# Fitting a helical minibinder to an HMA domain

An exposed protein surface poses a chemical problem: its polar groups already have water as a partner. A binder has to cover the greasy patches while replacing the hydrogen bonds it displaces. Here the target is an HMA domain-containing protein from Heyndrickxia, and the site mixes hydrophobic side chains, charges and open loop backbone.

Target sequence: MENMTVYAKNATDPSQIQLIEHELKKMDGIERVLSDTNDGEIKIEFNPGQLTQREIITKMEELNVHLILEE

Starting binder, 91 residues: SRARELQERLEAAANDPVEFRRVLRELGRVVVRVADGYQDEARRHFRRMERKVRGLSSTDALLDAATEVAIGTAKILHKAAKRRAARAANQ

Predicted complex (target, then binder):
């Protein structure tokens, strides 16, 4: 099991955070997804034998979640 | 933002290891400059990534490295933004 933390800063709506959690939980190899809607922090526990960090990030980008948002 | 632009260029350079390393170095300079309160962490992150990338030549390996760069960079910038917000709230 591995853990990663990502920040969905452009997802300010709690329902959007829940959508992201729902879609991530569908992926084979995702064990847990925990989110903090106040901070946009999403903690992901996954099996590296089934799923890579890049696949997770690609999925998040498909959901319009970009990791680097500083303006 | 400049960091976001450079991260996109880093990913686009995954088929050219020389360009990839050049963009990675520039991204590191930018992130250190804006990571107020976390400059040492940013320097360590980018030094580690520069060493790792020197041994990589395949597009898939460089794309994986770019992902690792993005995850670490986002964490650093998040902490720097929280620090800025906390300081502003105390004024």
């Amino acid at each position: 099991m591995e853990n990663m933390t990502v920040y969905a800063k452009n997802a300010t709506d709690p329902s959007q955070i829940q959508l992201i959690e729902h879609e991530l939980k569908k992926m084979d190899g995702i064990e847990r997804v925990l989110s903090d809607t106040n901070d946009g922090e999403i903690k992901i526990e996954f099996n590296p034998g089934q799923l890579t960090q890049r696949e997770i990030i690609t999925k998040m980008e498909e959901l319009n979640v970009h990791l680097i948002l500083e303006e | 933002s400049r960091a976001r632009e450079l991260q996109e260029r880093l990913e686009a350079a995954a088929n050219d290891p020389v360009e990839f390393r050049r963009v990675l170095r520039e991204l590191g300079r930018v992130v250190v400059r804006v990571a107020d309160g976390y400059q040492d962490e940013a320097r360590r992150h980018f030094r580690r990534m520069e060493r790792k990338v020197r041994g990589l030549s395949s597009t898939d390996a460089l794309l994986d490295a770019a992902t690792e760069v993005a995850i670490g960079t986002a964490k650093i910038l998040h902490k720097a933004a929280k620090r800025r917000a906390a300081r502003a709230a105390n004024q």

Every structure and outcome here is a computed prediction, untested at the bench.

In the starting model, the binder's fourth helix lies across the target. Its D60 and D64 form salt bridges with target R54, its T67 and I71 rest against target I57, and its H78 reaches target Y7 and D39. The first helix meets target I68, near the end of that chain.

All mutations are in the binder. Each mutant is built on the working design, the best so far, and its mutations are kept only if the calculation favors it.

## S1→Y and L63→Y

Is there room for two tyrosines? S1, at the binder's tip, touches target E70, while L63 in the fourth helix lies against target R54.

Result: The calculation strongly disfavors the pair and finds no reliable binding pose. Either ring might crowd its neighbors, but their effects cannot be separated.

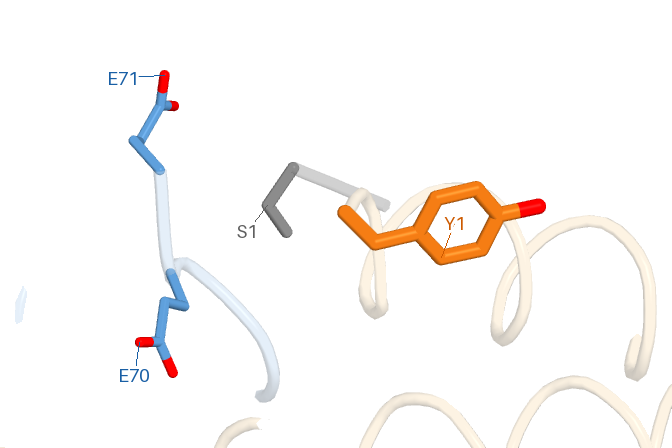
S1→Y overlaid on the working design's pose near target E70 and E71, with the old side chain gray, the new one orange and target residues blue. Only one of the repeated predictions is pictured each time, with dashes for its possible hydrogen bonds; some don't hold up in repeat predictions, and the text doesn't count them.

## A74→I and R84→M

What does a greasier fourth helix do? A74 sits against target L67, and R84 has no steady partner.

Result: This mutant is heavily disfavored, with no trustworthy placement. Branched isoleucine may be too bulky for alanine's spot, though losing the arginine could matter too.

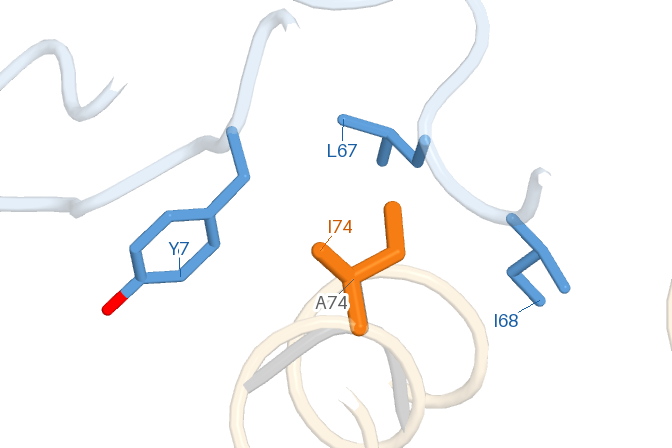
A74→I superimposed on the working pose, with target Y7, L67 and I68.

## D60→T

Can threonine stand in for an acid? D60, in the fourth helix, forms a salt bridge with target R54.

Result: It is strongly disfavored, and the docking becomes uncertain. A neutral hydroxyl cannot balance arginine's charge, which suggests that this ion pair matters even with D64 nearby.

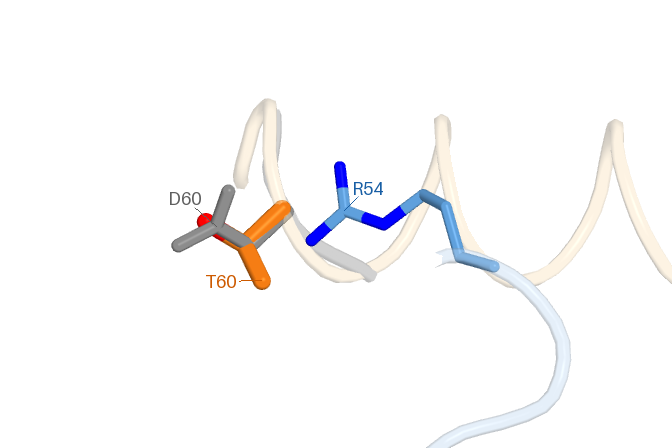
D60→T overlaid on the working pose beside target R54.

## R84→Q

What happens when R84 changes alone? It sits late in the fourth helix, without a lasting target contact.

Result: The calculation comes down hard against glutamine and settles on no clear pose. Contacts do not explain this, though a longer-range attraction to the target's acidic tail may be lost.

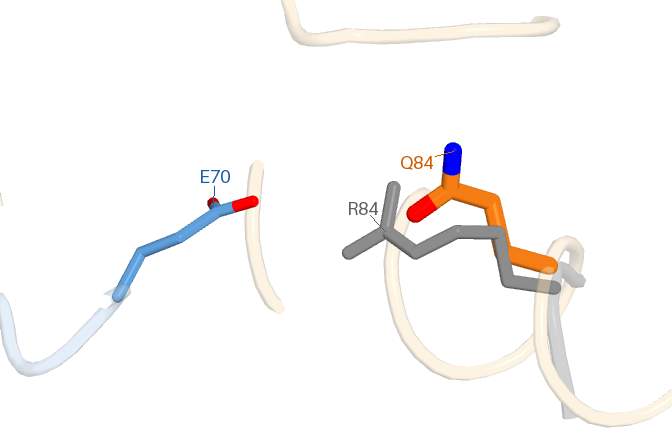
R84→Q laid onto the working pose near target E70.

## A3→M and Q7→D

How does the first helix respond to reshaping? A3 grazes target I68, and Q7 rests against it.

Result: The pair is sharply disfavored, leaving no dependable complex. Aspartate is short, poor at forming helices and may repel the acidic tail, but methionine could also be responsible.

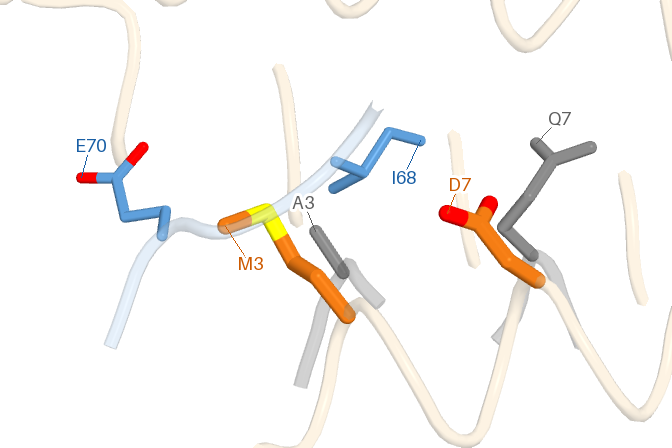
Q7→D and A3→M overlaid on the working pose, with target I68 and E70.

## K82→R

Are two basic side chains interchangeable? K82, in the fourth helix, only brushes target D39.

Result: Arginine is strongly disfavored, and no convincing pose emerges. The charge is unchanged, and such a faint contact offers little explanation.

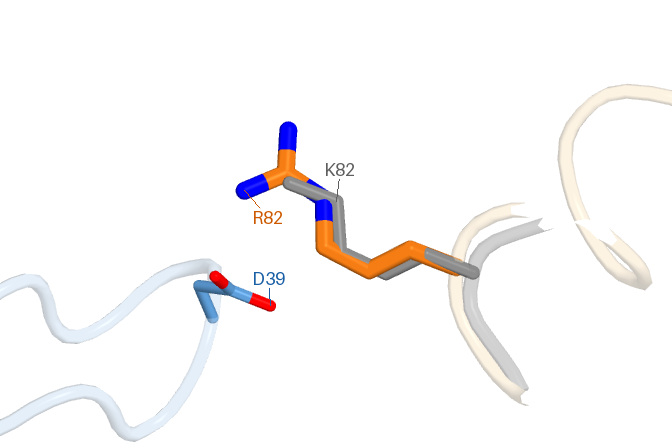
K82→R placed in the working pose beside target D39.

## A81→Y

What would a ring do at the interface's edge? A81, in the fourth helix, makes glancing contact with target K9.

Result: The calculation disfavors it by a wide margin and cannot place the binder reliably. Crowding is plausible, though no contact demonstrates it.

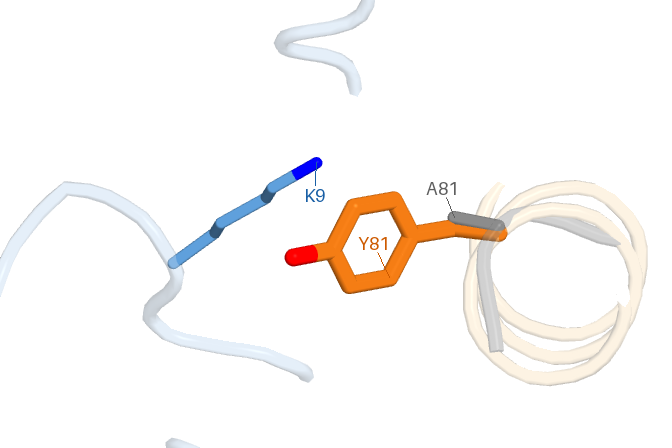
A81→Y superimposed on the working pose near target K9.

## V30→H

Does a polar ring suit the second helix? V30 has no regular contact with the target.

Result: The mutant is strongly favored and becomes the working design. H30 forms a hydrogen bond to the backbone of E71, the target's last residue. The backbones of binder R2 and A3 also bond to that backbone, and binder R4 bonds to the backbone of target L67.

Valine's side chain cannot form hydrogen bonds, whereas histidine's is longer and can. It probably helps pin an otherwise mobile chain end where the first helix can engage it.

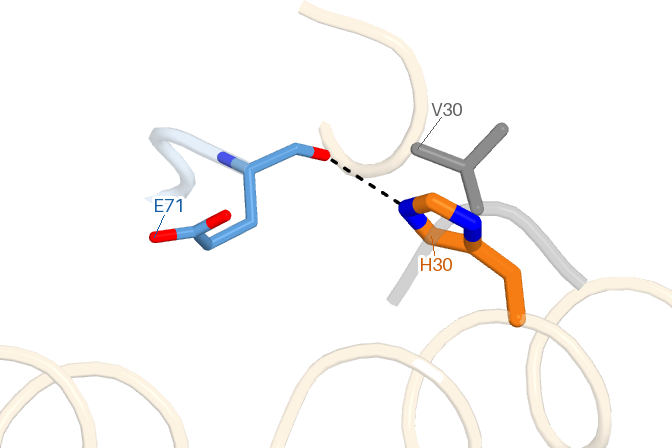
V30→H with target E71.

## A3→W

Can position 3 take the largest side chain? A3 now bonds, backbone to backbone, with target E71.

Result: Tryptophan is heavily disfavored, with no credible docking. A backbone bond needs close approach, which a bulky ring may obstruct.

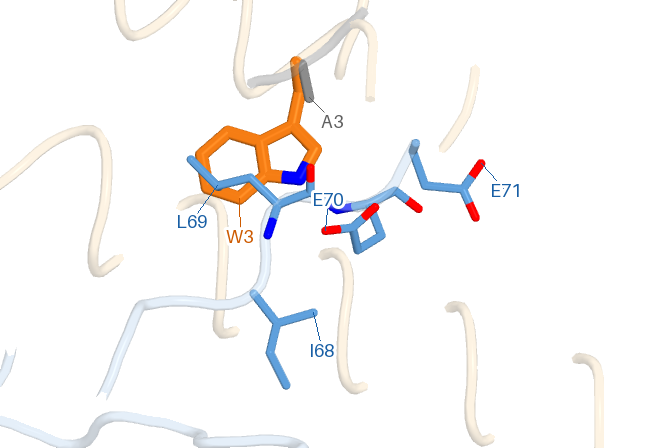
A3→W overlaid on the working pose, with target I68, L69, E70 and E71.

## E68→S and I71→Y

What about remodeling the middle of the fourth helix? Binder E68 skims target Q53, while binder I71 nestles against target M4, Q53 and I57.

Result: The calculation strongly disfavors this pair. S68 still skims Q53. Y71 keeps M4 and Q53, touches target T5 and bonds to its backbone, but loses I57.

The tail contacts rearrange too. Binder R2 and A3 lose their backbone-to-backbone bonds, and R4 its bond to target L67, while A3, H30 and R84 make other bonds to target E71. The new bonds may not repay the lost hydrophobic fit, although neither mutation is tested alone.

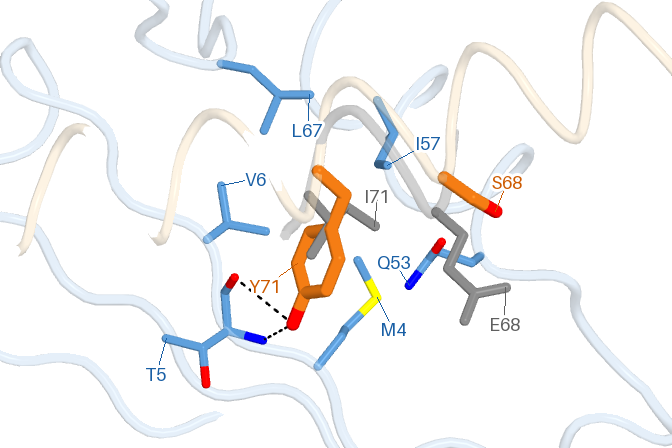
I71→Y and E68→S among target M4, T5, V6, Q53, I57 and L67.

## K82→Q and R84→E

How much do two positive charges matter? In the working design, K82 forms a salt bridge with target D39, and R84 with target E71.

Result: This mutant is strongly disfavored and has no well-defined pose. Neither salt bridge is possible, and E84 would put one acid near another, so electrostatics is a likely cause.

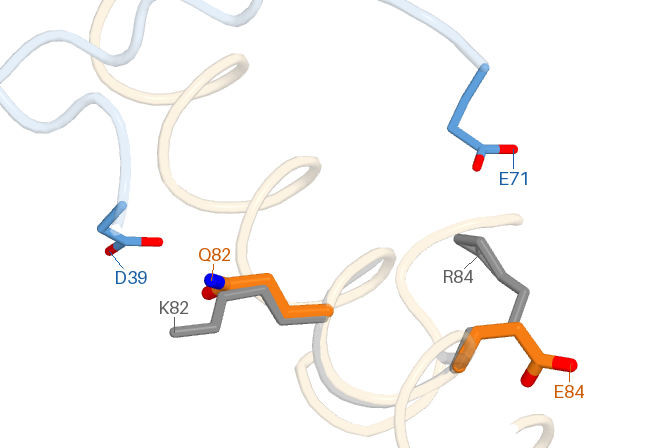
K82→Q and R84→E laid onto the working pose, with target D39 and E71.

## R2→H and A3→W

Does tryptophan behave differently beside a histidine? R2 and A3 both hold target E71 through backbone hydrogen bonds.

Result: The pair is steeply disfavored, with the binder's position unresolved. A3→W fares similarly alone, so little can be learned about R2→H.

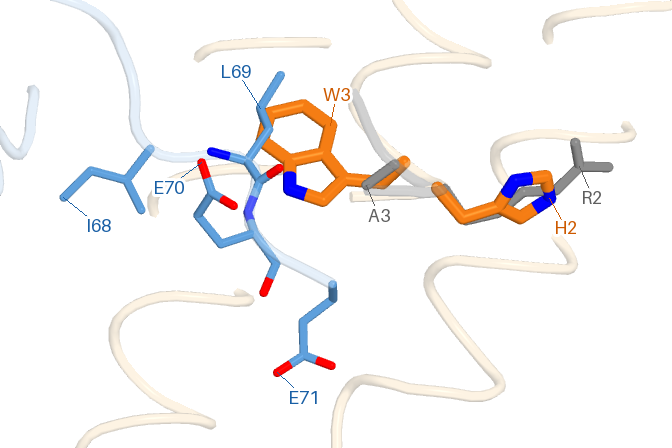
A3→W and R2→H overlaid on the working pose, with target I68 through E71.

## S1→H and A74→Y

Can rings replace two small residues? S1 now bonds to the backbone of target L69 and touches E70 and E71, while A74 lies against target L67.

Result: The calculation weighs heavily against them and yields no reliable complex. As with isoleucine, bulk at 74 is a suspect, but two things have changed.

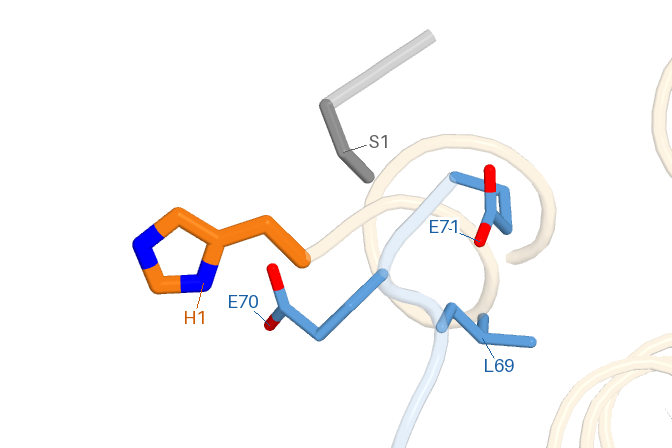
S1→H superimposed on the working pose near target L69, E70 and E71.

## S1→H

What does this histidine do by itself? It again replaces the serine touching target L69, E70 and E71.

Result: The calculation is essentially indifferent, so S1 stays. H1 bonds through its backbone to target E71. Binder R2 and A3 trade their backbone-to-backbone bonds for other bonds to E71, A3 also leans on it, and R4 loses its bond to target L67.

The binder's tip seems able to rearrange at little cost. That points to A74→Y as the likely burden in the previous mutant.

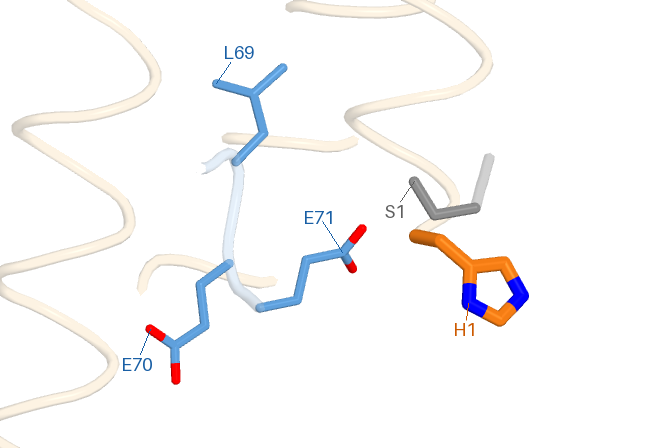
S1→H with target L69, E70 and E71.

## K75→E

Does charge matter at a packing contact? K75, in the fourth helix, lies against T5 and Y7 on a target strand.

Result: Glutamate is strongly disfavored, and no pose is dependable. Lysine's long carbon chain can cover an aromatic ring, while glutamate offers less of that surface and brings negative charge to an acidic target.

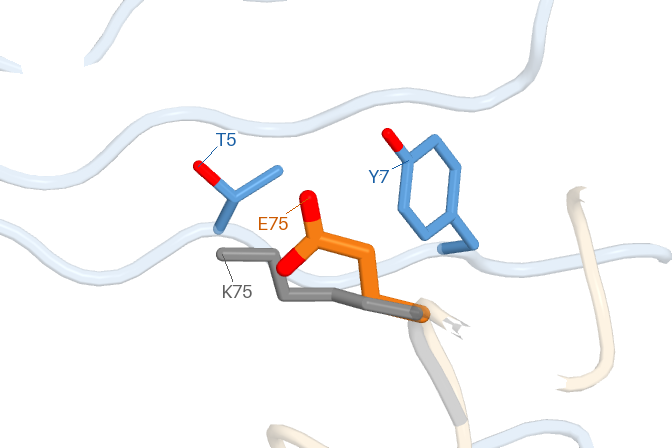
K75→E overlaid on the working pose beside target T5 and Y7.

## R84→Y

Could an aromatic side chain serve at 84? The arginine there pairs with target E71.

Result: Tyrosine is disfavored by a large margin, with no secure placement. Every replacement tried here removes the positive charge, consistent with a preference for a cation near the acidic tail.

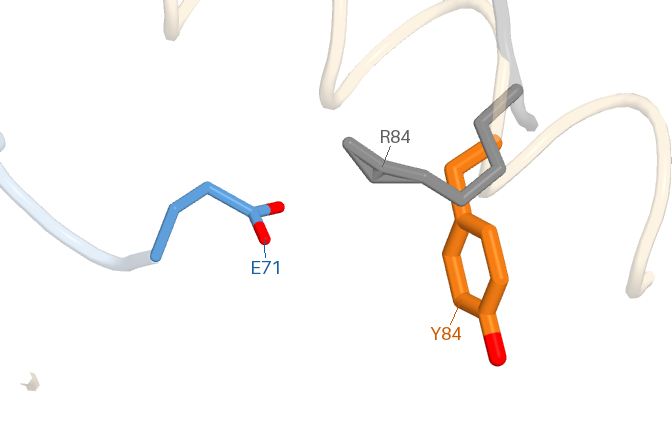
R84→Y placed in the working pose near target E71.

## H78→M

Can a flexible chain do histidine's job? H78, in the fourth helix, touches target Y7 and D39 and forms a hydrogen bond to D39.

Result: The calculation strongly disfavors methionine and leaves the pose in doubt. Both the ring and its hydrogen bond are gone, so either could be the reason.

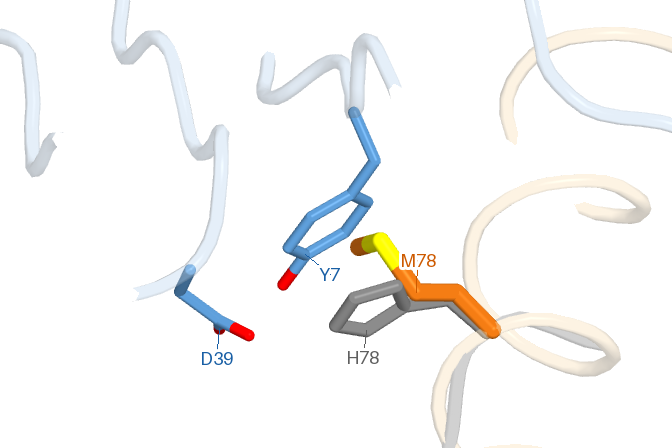
H78→M laid onto the working pose, with target Y7 and D39.

## H78→F

What about a nonpolar ring instead? Phenylalanine replaces the same histidine, which contacts target Y7 and bonds to D39.

Result: The mutant is neither favored nor disfavored, and H78 is retained. F78 touches both target residues without the hydrogen bond, and binder R2 loses its backbone bond to target E71. Set beside methionine, this suggests that a flat ring matters more than the bond to D39.

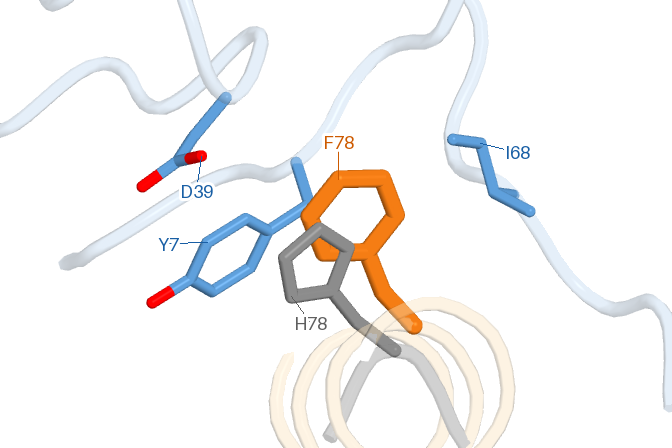
H78→F with target Y7, D39 and I68.

## D16→N and A74→S

What do two modest polar changes bring? D16 sits in a loop with no steady target contact, and A74 touches target L67.

Result: The calculation clearly favors the pair, and both mutations join the working design. S74 forms a hydrogen bond to the backbone of target I68, while N16 still has no steady partner. Binder H30 now also rests against target E71, and R2 and A3 lose their backbone-to-backbone bonds with it.

Serine probably suits this spot because it reaches exposed backbone with little added bulk, unlike isoleucine or tyrosine. A contribution from D16→N cannot be excluded.

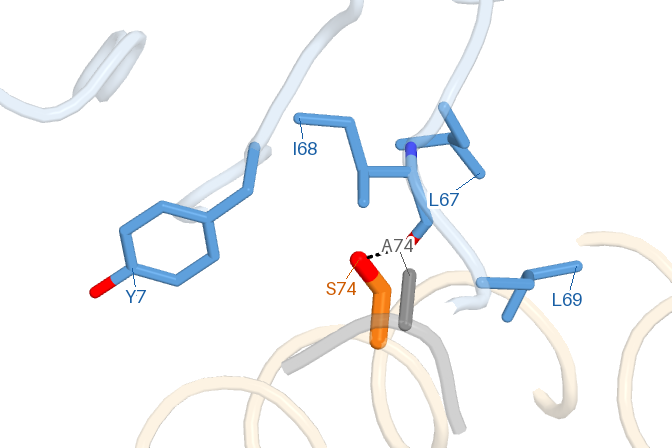
A74→S with target Y7, L67, I68 and L69.

## The final design

The best design combines V30→H, D16→N and A74→S. It is strongly favored over the start, and its interface is predicted with confidence.

Final sequence: SRARELQERLEAAANNPVEFRRVLRELGRHVVRVADGYQDEARRHFRRMERKVRGLSSTDALLDAATEVAIGTSKILHKAAKRRAARAANQ

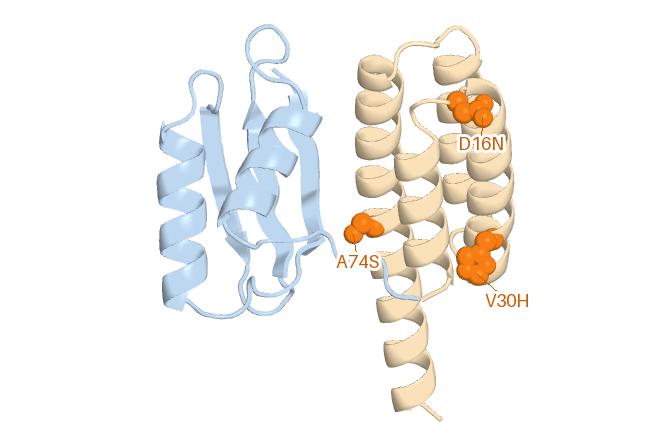
The whole final complex, with the target pale blue, the binder pale orange and side chains that differ from the start as orange spheres.

## What this target wants

The predictions favor a long helix with matching chemistry along its length. Binder acids at 60 and 64 meet target R54, and L63, T67 and I71 cover the patch formed by target M4, Q53, R54 and I57. Farther along, the calculation prefers lysine at 75 against target Y7, a ring at 78 (histidine or phenylalanine), lysine at 82 for target D39 and arginine at 84 near target E71.

The predictions also favor engaging the target's tail, backbone included. Histidine at 30 bonds to target E71 and brings the largest gain, while a small serine at 74 reaches the backbone of target I68. In the final model, binder R4, Q7, T73 and L77 surround target L69, and R4 pairs with target E70.

The changes to avoid, by these calculations, are bulk at 3, 81 and probably 74, loss of the charge at 60 or 84, an acid at 75, a flexible chain in place of the ring at 78, and even arginine at 82. Tyrosine at 71 is doubtful too, though it is seen only alongside another mutation.